Designing a nanobody against WhiB

The target is the transcriptional regulator WhiB from Actinomycetota. The site is a mostly helical surface that mixes hydrophobic and charged side chains.

Target sequence: MIGAPVIDLTVTPWREAAACLDVIDEVSFFPDQEDLVGMARAKAVCATCPVAAECLTWAIDTNQAEGVWGGHTPKERRAIRRRWLEEIEQAS

Starting nanobody: QVQLQESGGGLVQAGGSLRLSCAASGNVSSLLYMGWYRQAPGKEREFVAGIIVSYTFDADSVKGRFTISRDNAKNTVYLQMNSLKPEDTAVYYCAAYSYSDRRYYWGQGTQVTVSS

Residues are numbered sequentially along each chain, not by an antibody scheme. All structures are computed, and each binding change reflects a model's judgment of the interface rather than a measurement. Each trial makes substitutions in the binder's parent sequence, the best design so far.

1. Gain, loss or no change from leucine 31 to phenylalanine with isoleucine 52 to aspartate? Prediction: a large loss. In the parent, CDR1's Leu31 grazes target Trp84, and CDR2's Ile52 rests on target Leu56 and Thr57. The variant has no reliable pose. A charge against that leucine may be costly, but either substitution could be responsible.

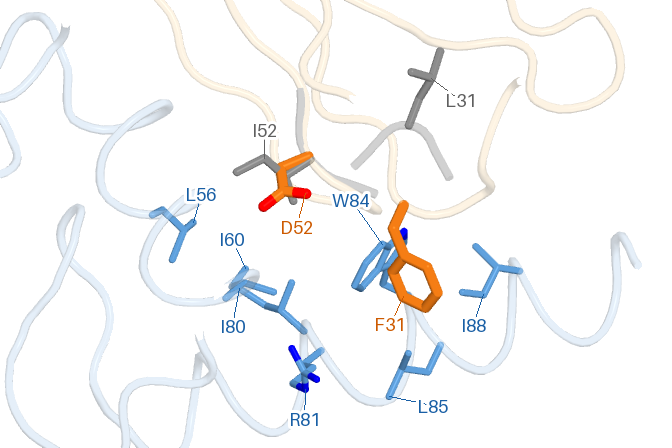
Leucine 31 to phenylalanine and isoleucine 52 to aspartate, overlaid on the parent pose near target Leu56 and Trp84, with old side chains gray, new ones orange and target residues blue. The close-ups each come from a single predicted structure, whose polar contacts are dashed; the text follows the consensus of the predictions, so the two can differ.

2. What does tyrosine 99 to threonine do to target engagement? Prediction: probably much weaker engagement. This CDR3 tyrosine lies against target Asp61 and Trp84, and with threonine the model cannot place the binder confidently. A short side chain likely cannot replace the ring's broad surface.

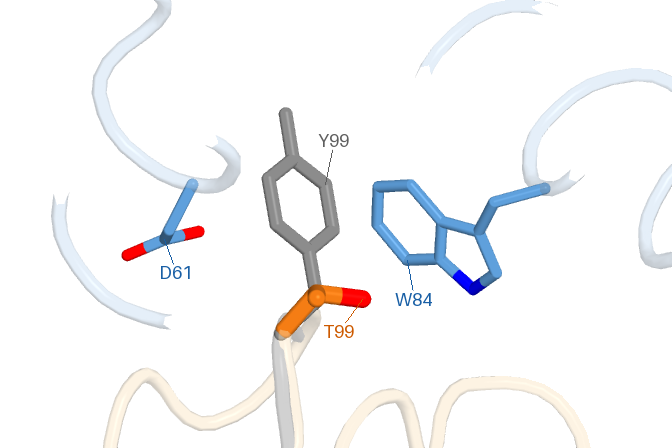
Tyrosine 99 to threonine, overlaid on the parent pose beside target Asp61 and Trp84.

3. Suppose someone swaps serine 54 to aspartate and aspartate 101 to glutamate. Is that an upgrade for binding? Prediction: yes, a large upgrade. In CDR2, Ser54 only brushes target Arg83, whereas Asp54 forms a salt bridge with it. CDR3 position 101 makes no lasting contact either way. The charge pair is a plausible cause, though neither substitution is tested alone. Both carry forward into the new parent sequence.

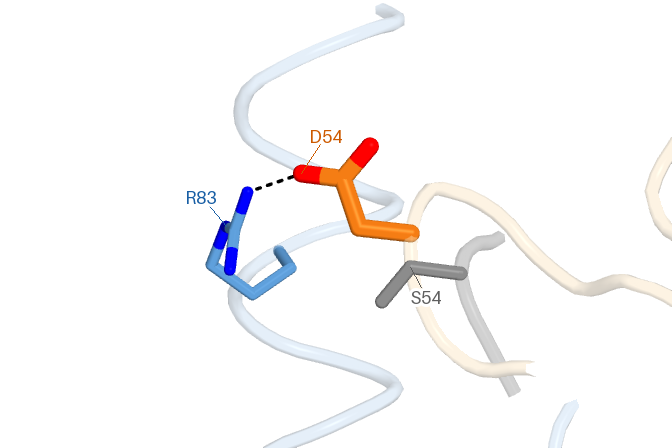
Serine 54 to aspartate beside target Arg83.

4. Gain, loss or no change from leucine 32 to glutamine with phenylalanine 57 to proline? Prediction: a large loss. CDR1's Leu32 touches target Thr57, Ile60, Asp61 and Trp84, while glutamine keeps only Trp84. In CDR2, proline gives up Phe57's contacts with target Leu56 and His72. Lost hydrophobic packing at either position could explain the drop.

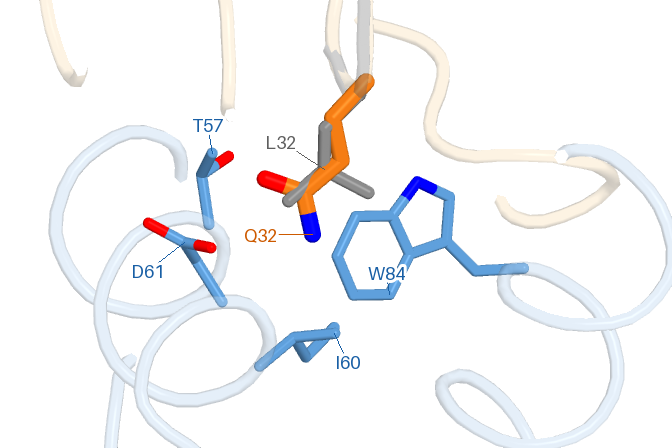
Leucine 32 to glutamine among target Thr57, Ile60, Asp61 and Trp84.

5. How does engagement respond to tyrosine 55 to aspartate with tyrosine 97 to lysine? Prediction: probably weaker engagement. CDR2 position 55 keeps target Ile80, loses Arg83 and gains a hydrogen bond to His72. In CDR3, Lys97 forms a salt bridge with target Asp61, while binder Arg102 loses its own. The new polar contacts apparently do not make up for what is lost.

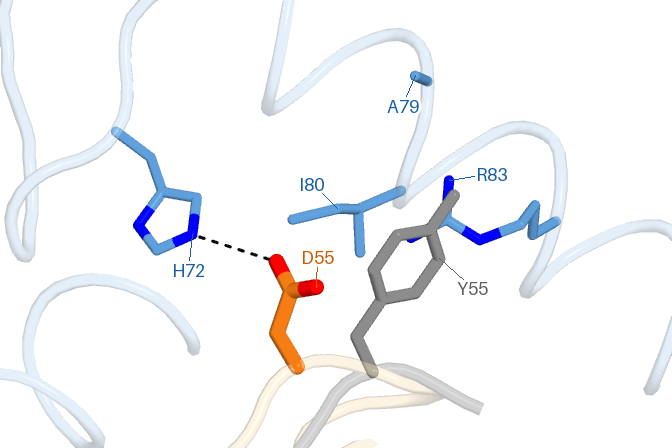
Tyrosine 55 to aspartate near target His72, Ile80 and Arg83.

6. Would isoleucine 52 to phenylalanine with tyrosine 55 to isoleucine be an upgrade? Prediction: no, a downgrade. Phe52 adds target Thr57 and Ile60 to its Leu56 and Ile80 contacts, while Ile55 keeps Ile80 but loses Arg83. Binder Leu32 leaves target Ile60, so the new ring may displace a neighbor, though the two effects are not separated.

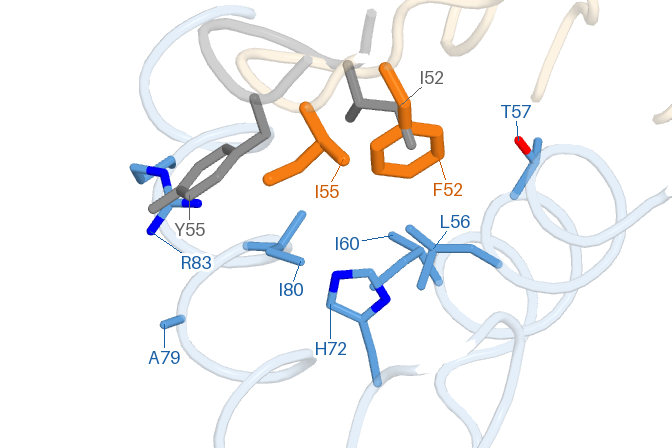
Isoleucine 52 to phenylalanine and tyrosine 55 to isoleucine near target Leu56, Ile60 and Ile80.

7. Gain, loss or no change from tyrosine 33 to asparagine with tyrosine 55 to proline? Prediction: a large loss. CDR1's Tyr33 covers target Ala53 and Thr57, and Tyr55 meets target Ile80 and Arg83. No dependable pose emerges, perhaps because two rings are gone or because proline distorts CDR2.

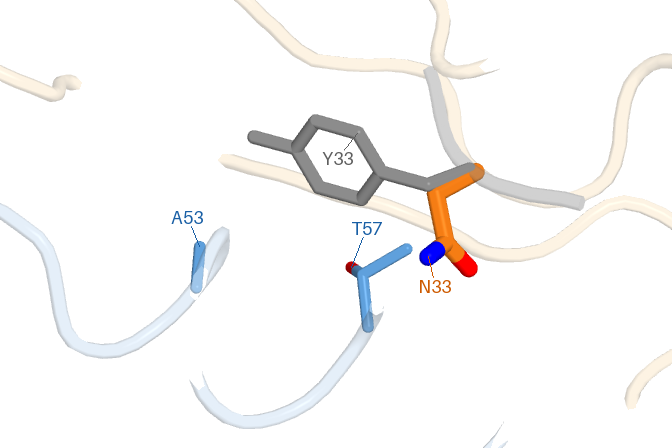
Tyrosine 33 to asparagine, overlaid on the parent pose beside target Ala53 and Thr57.

8. What follows for engagement from serine 98 to threonine? Prediction: probably weaker engagement. Neither side chain at this CDR3 position holds a target contact, so there is no direct explanation. Contacts shift elsewhere, including loss of binder Lys74's salt bridge with target Glu87, which suggests an indirect effect.

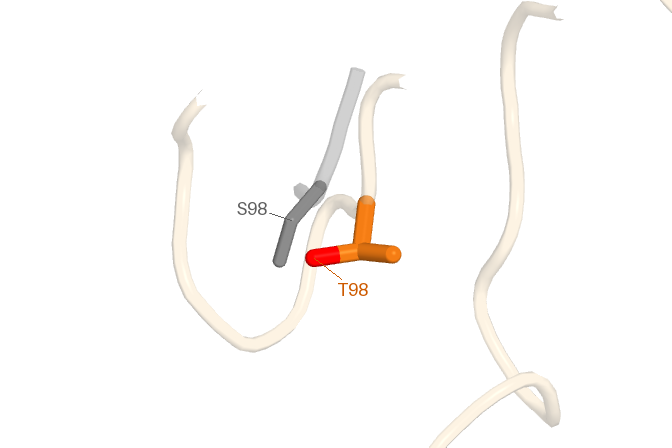
Serine 98 to threonine, with no target residue close enough to draw.

9. Suppose someone swaps valine 53 to aspartate. Is that an upgrade? Prediction: no, a large downgrade. CDR2's Val53 sits against target Arg83 and Trp84. Aspartate leaves Trp84, touches Ile80 and pairs with Arg83, while binder Asp54 loses that salt bridge. The second acid seems to compete with the first while sacrificing hydrophobic contact.

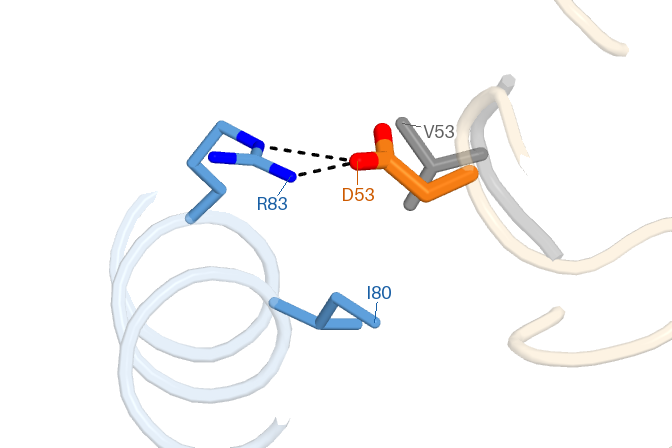
Valine 53 to aspartate near target Ile80 and Arg83, with the old binder overlaid on the new pose.

10. Gain, loss or no change from tyrosine 97 to lysine alone? Prediction: a loss. Tyr97 packs against target Thr57 and Asp61 and hydrogen bonds to the latter. Lysine keeps Thr57 and forms a salt bridge with Asp61, but opposite charge seems a poor trade for the ring and its hydroxyl.

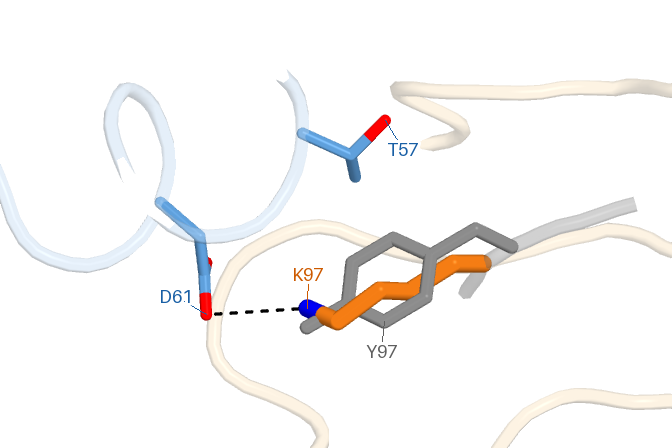
Tyrosine 97 to lysine beside target Thr57 and Asp61.

11. What does tyrosine 99 to phenylalanine mean for engagement? Prediction: probably no change in engagement. Both rings lie against target Trp84 and Ile88. Together with trial 2, this suggests that the ring matters and the hydroxyl is dispensable. The parent keeps tyrosine.

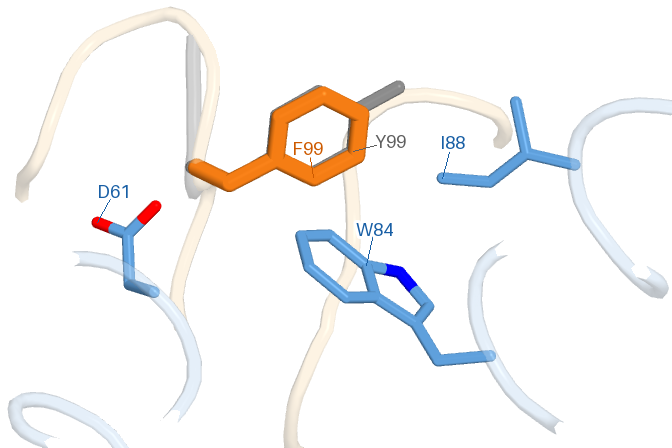
Tyrosine 99 to phenylalanine near target Trp84 and Ile88.

12. Would leucine 32 to tyrosine with tyrosine 97 to glutamate be an upgrade? Prediction: no, a large downgrade. Both original residues touch target Thr57 and Asp61, and the variant's placement is uncertain. Tyrosine may crowd the leucine's space, and glutamate may repel Asp61.

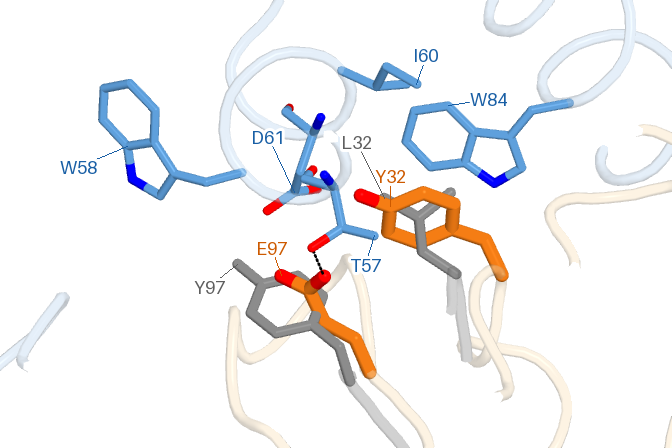
Leucine 32 to tyrosine and tyrosine 97 to glutamate near target Thr57, Ile60 and Asp61.

13. Gain, loss or no change from leucine 32 to lysine with tyrosine 33 to lysine? Prediction: a large loss. The parent pair covers target Ala53, Thr57, Ile60, Asp61 and Trp84. The lysines yield no trustworthy pose, perhaps because burying charges on this largely uncharged patch is costly.

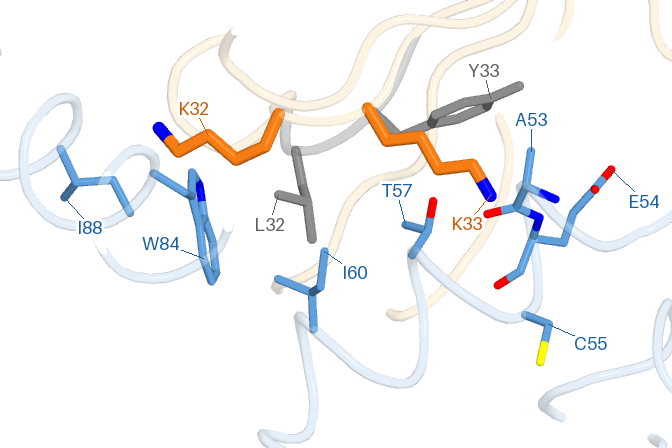
Leucine 32 and tyrosine 33 each changed to lysine, overlaid on the parent pose near target Ala53, Thr57, Ile60 and Trp84.

14. How does engagement fare with aspartate 54 to glycine and tyrosine 97 to arginine? Prediction: probably much weaker engagement. Glycine cannot form the salt bridge with target Arg83, and arginine replaces the ring beside target Thr57 and Asp61. The model settles on no convincing pose, and either change could be the cause.

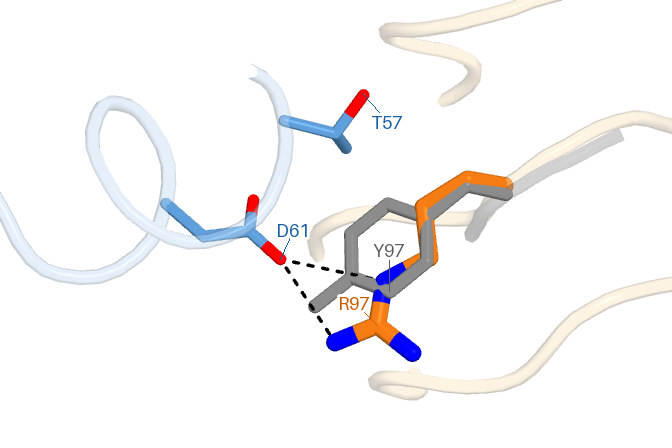
Tyrosine 97 to arginine near target Thr57 and Asp61.

15. Suppose someone swaps tyrosine 97 to leucine. Is that an upgrade? Prediction: no, a large downgrade. Leucine cannot hydrogen bond to target Asp61, and no reliable pose results. Since lysine costs less, this position seems to need a polar partner for Asp61, with tyrosine's ring adding packing.

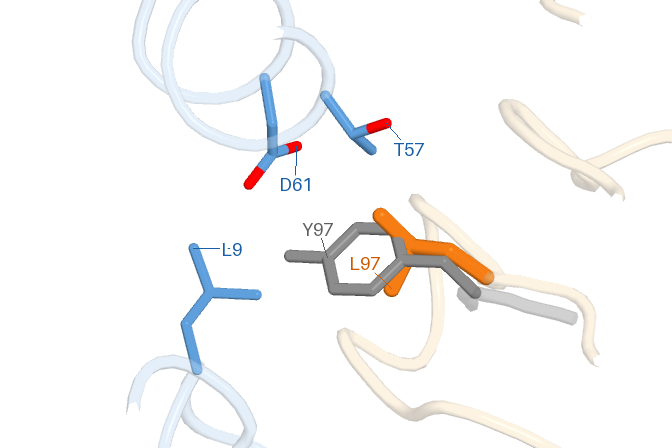
Tyrosine 97 to leucine near target Thr57 and Asp61.

16. Gain, loss or no change from leucine 32 to glutamate with tyrosine 99 to asparagine? Prediction: a large loss. Both parent residues contact target Trp84, and the variant cannot be placed with confidence. Polar replacements likely suit that ring poorly, and glutamate may also repel target Asp61.

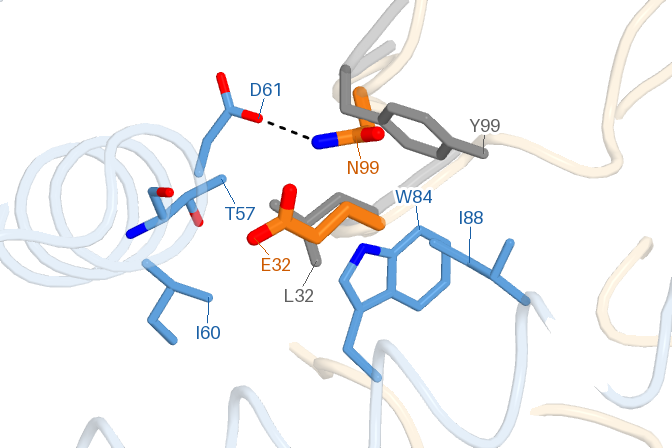
Leucine 32 to glutamate and tyrosine 99 to asparagine near target Asp61, Trp84 and Ile88.

17. What is the consequence of tyrosine 104 to histidine for engagement? Prediction: probably weaker engagement. Both CDR3 side chains rest against target Glu54, so the contacts do not explain the decline. The smaller ring may simply cover less surface.

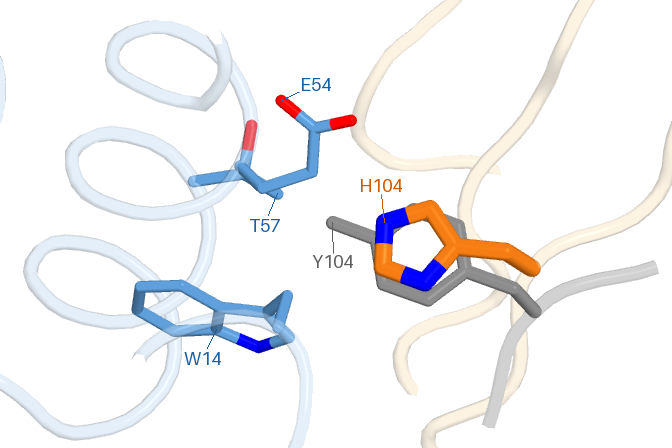
Tyrosine 104 to histidine near target Trp14, Glu54 and Thr57.

18. Would tyrosine 55 to methionine be an upgrade? Prediction: no, a downgrade. Methionine keeps target Ile80 and trades Arg83 for His72, while binder Ile52 loses its hold on Ile80. A broad, rigid ring may support this part of CDR2 better than a flexible chain.

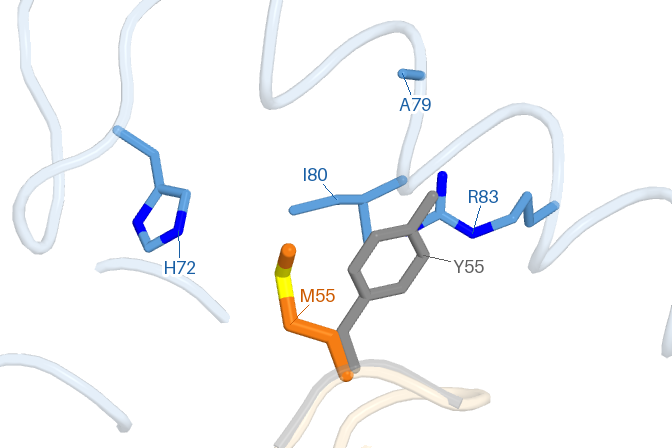
Tyrosine 55 to methionine near target His72, Ile80 and Arg83.

19. Gain, loss or no change from phenylalanine 57 to methionine? Prediction: a gain. Methionine touches target Ala53 instead of Leu56 and His72. Binder Tyr55 leaves target Arg83 to pack against and hydrogen bond with His72, and binder Arg102 reaches target Trp58. The slimmer side chain may let its neighbors settle more favorably. This substitution carries forward.

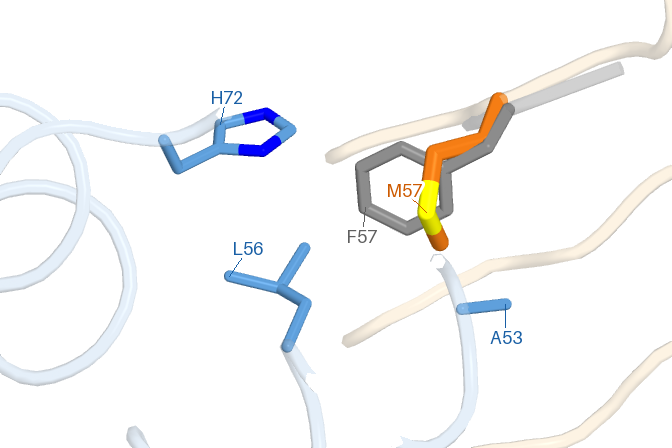
Phenylalanine 57 to methionine near target Ala53, Leu56 and His72.

The best design overall combines serine 54 to aspartate, aspartate 101 to glutamate and phenylalanine 57 to methionine. Its modelled interface is confident, and its predicted binding is far better than the starting nanobody's.

Final sequence: QVQLQESGGGLVQAGGSLRLSCAASGNVSSLLYMGWYRQAPGKEREFVAGIIVDYTMDADSVKGRFTISRDNAKNTVYLQMNSLKPEDTAVYYCAAYSYSERRYYWGQGTQVTVSS

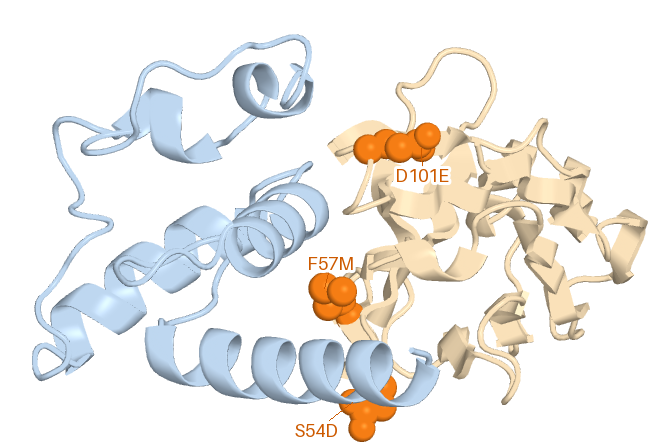
The final complex, with the target pale blue, the binder pale orange and side chains that differ from the start as orange spheres.

The predictions favor a binder that covers the target's hydrophobic surface and pairs selectively with its charges. Binder Leu32, Tyr33, Ile52 and Val53 cover the patch formed by target Ala53, Leu56, Thr57, Ile60, Ile80 and Trp84, although only Val53 is tested alone. Position 99 favors an aromatic ring against target Trp84 and Ile88. Tyrosine is preferred at 97 for target Asp61, at 55 for His72 and Ile80, and at 104 for Glu54, while methionine suits 57 beside target Ala53.

The final model's salt bridges join binder Asp54 to target Arg83, binder Arg102 to target Asp61, and framework Arg70 to target Glu87. The predictions argue against placing charges on the hydrophobic patch, adding a competing acid at binder position 53, or giving up the ring at 97 for a salt bridge.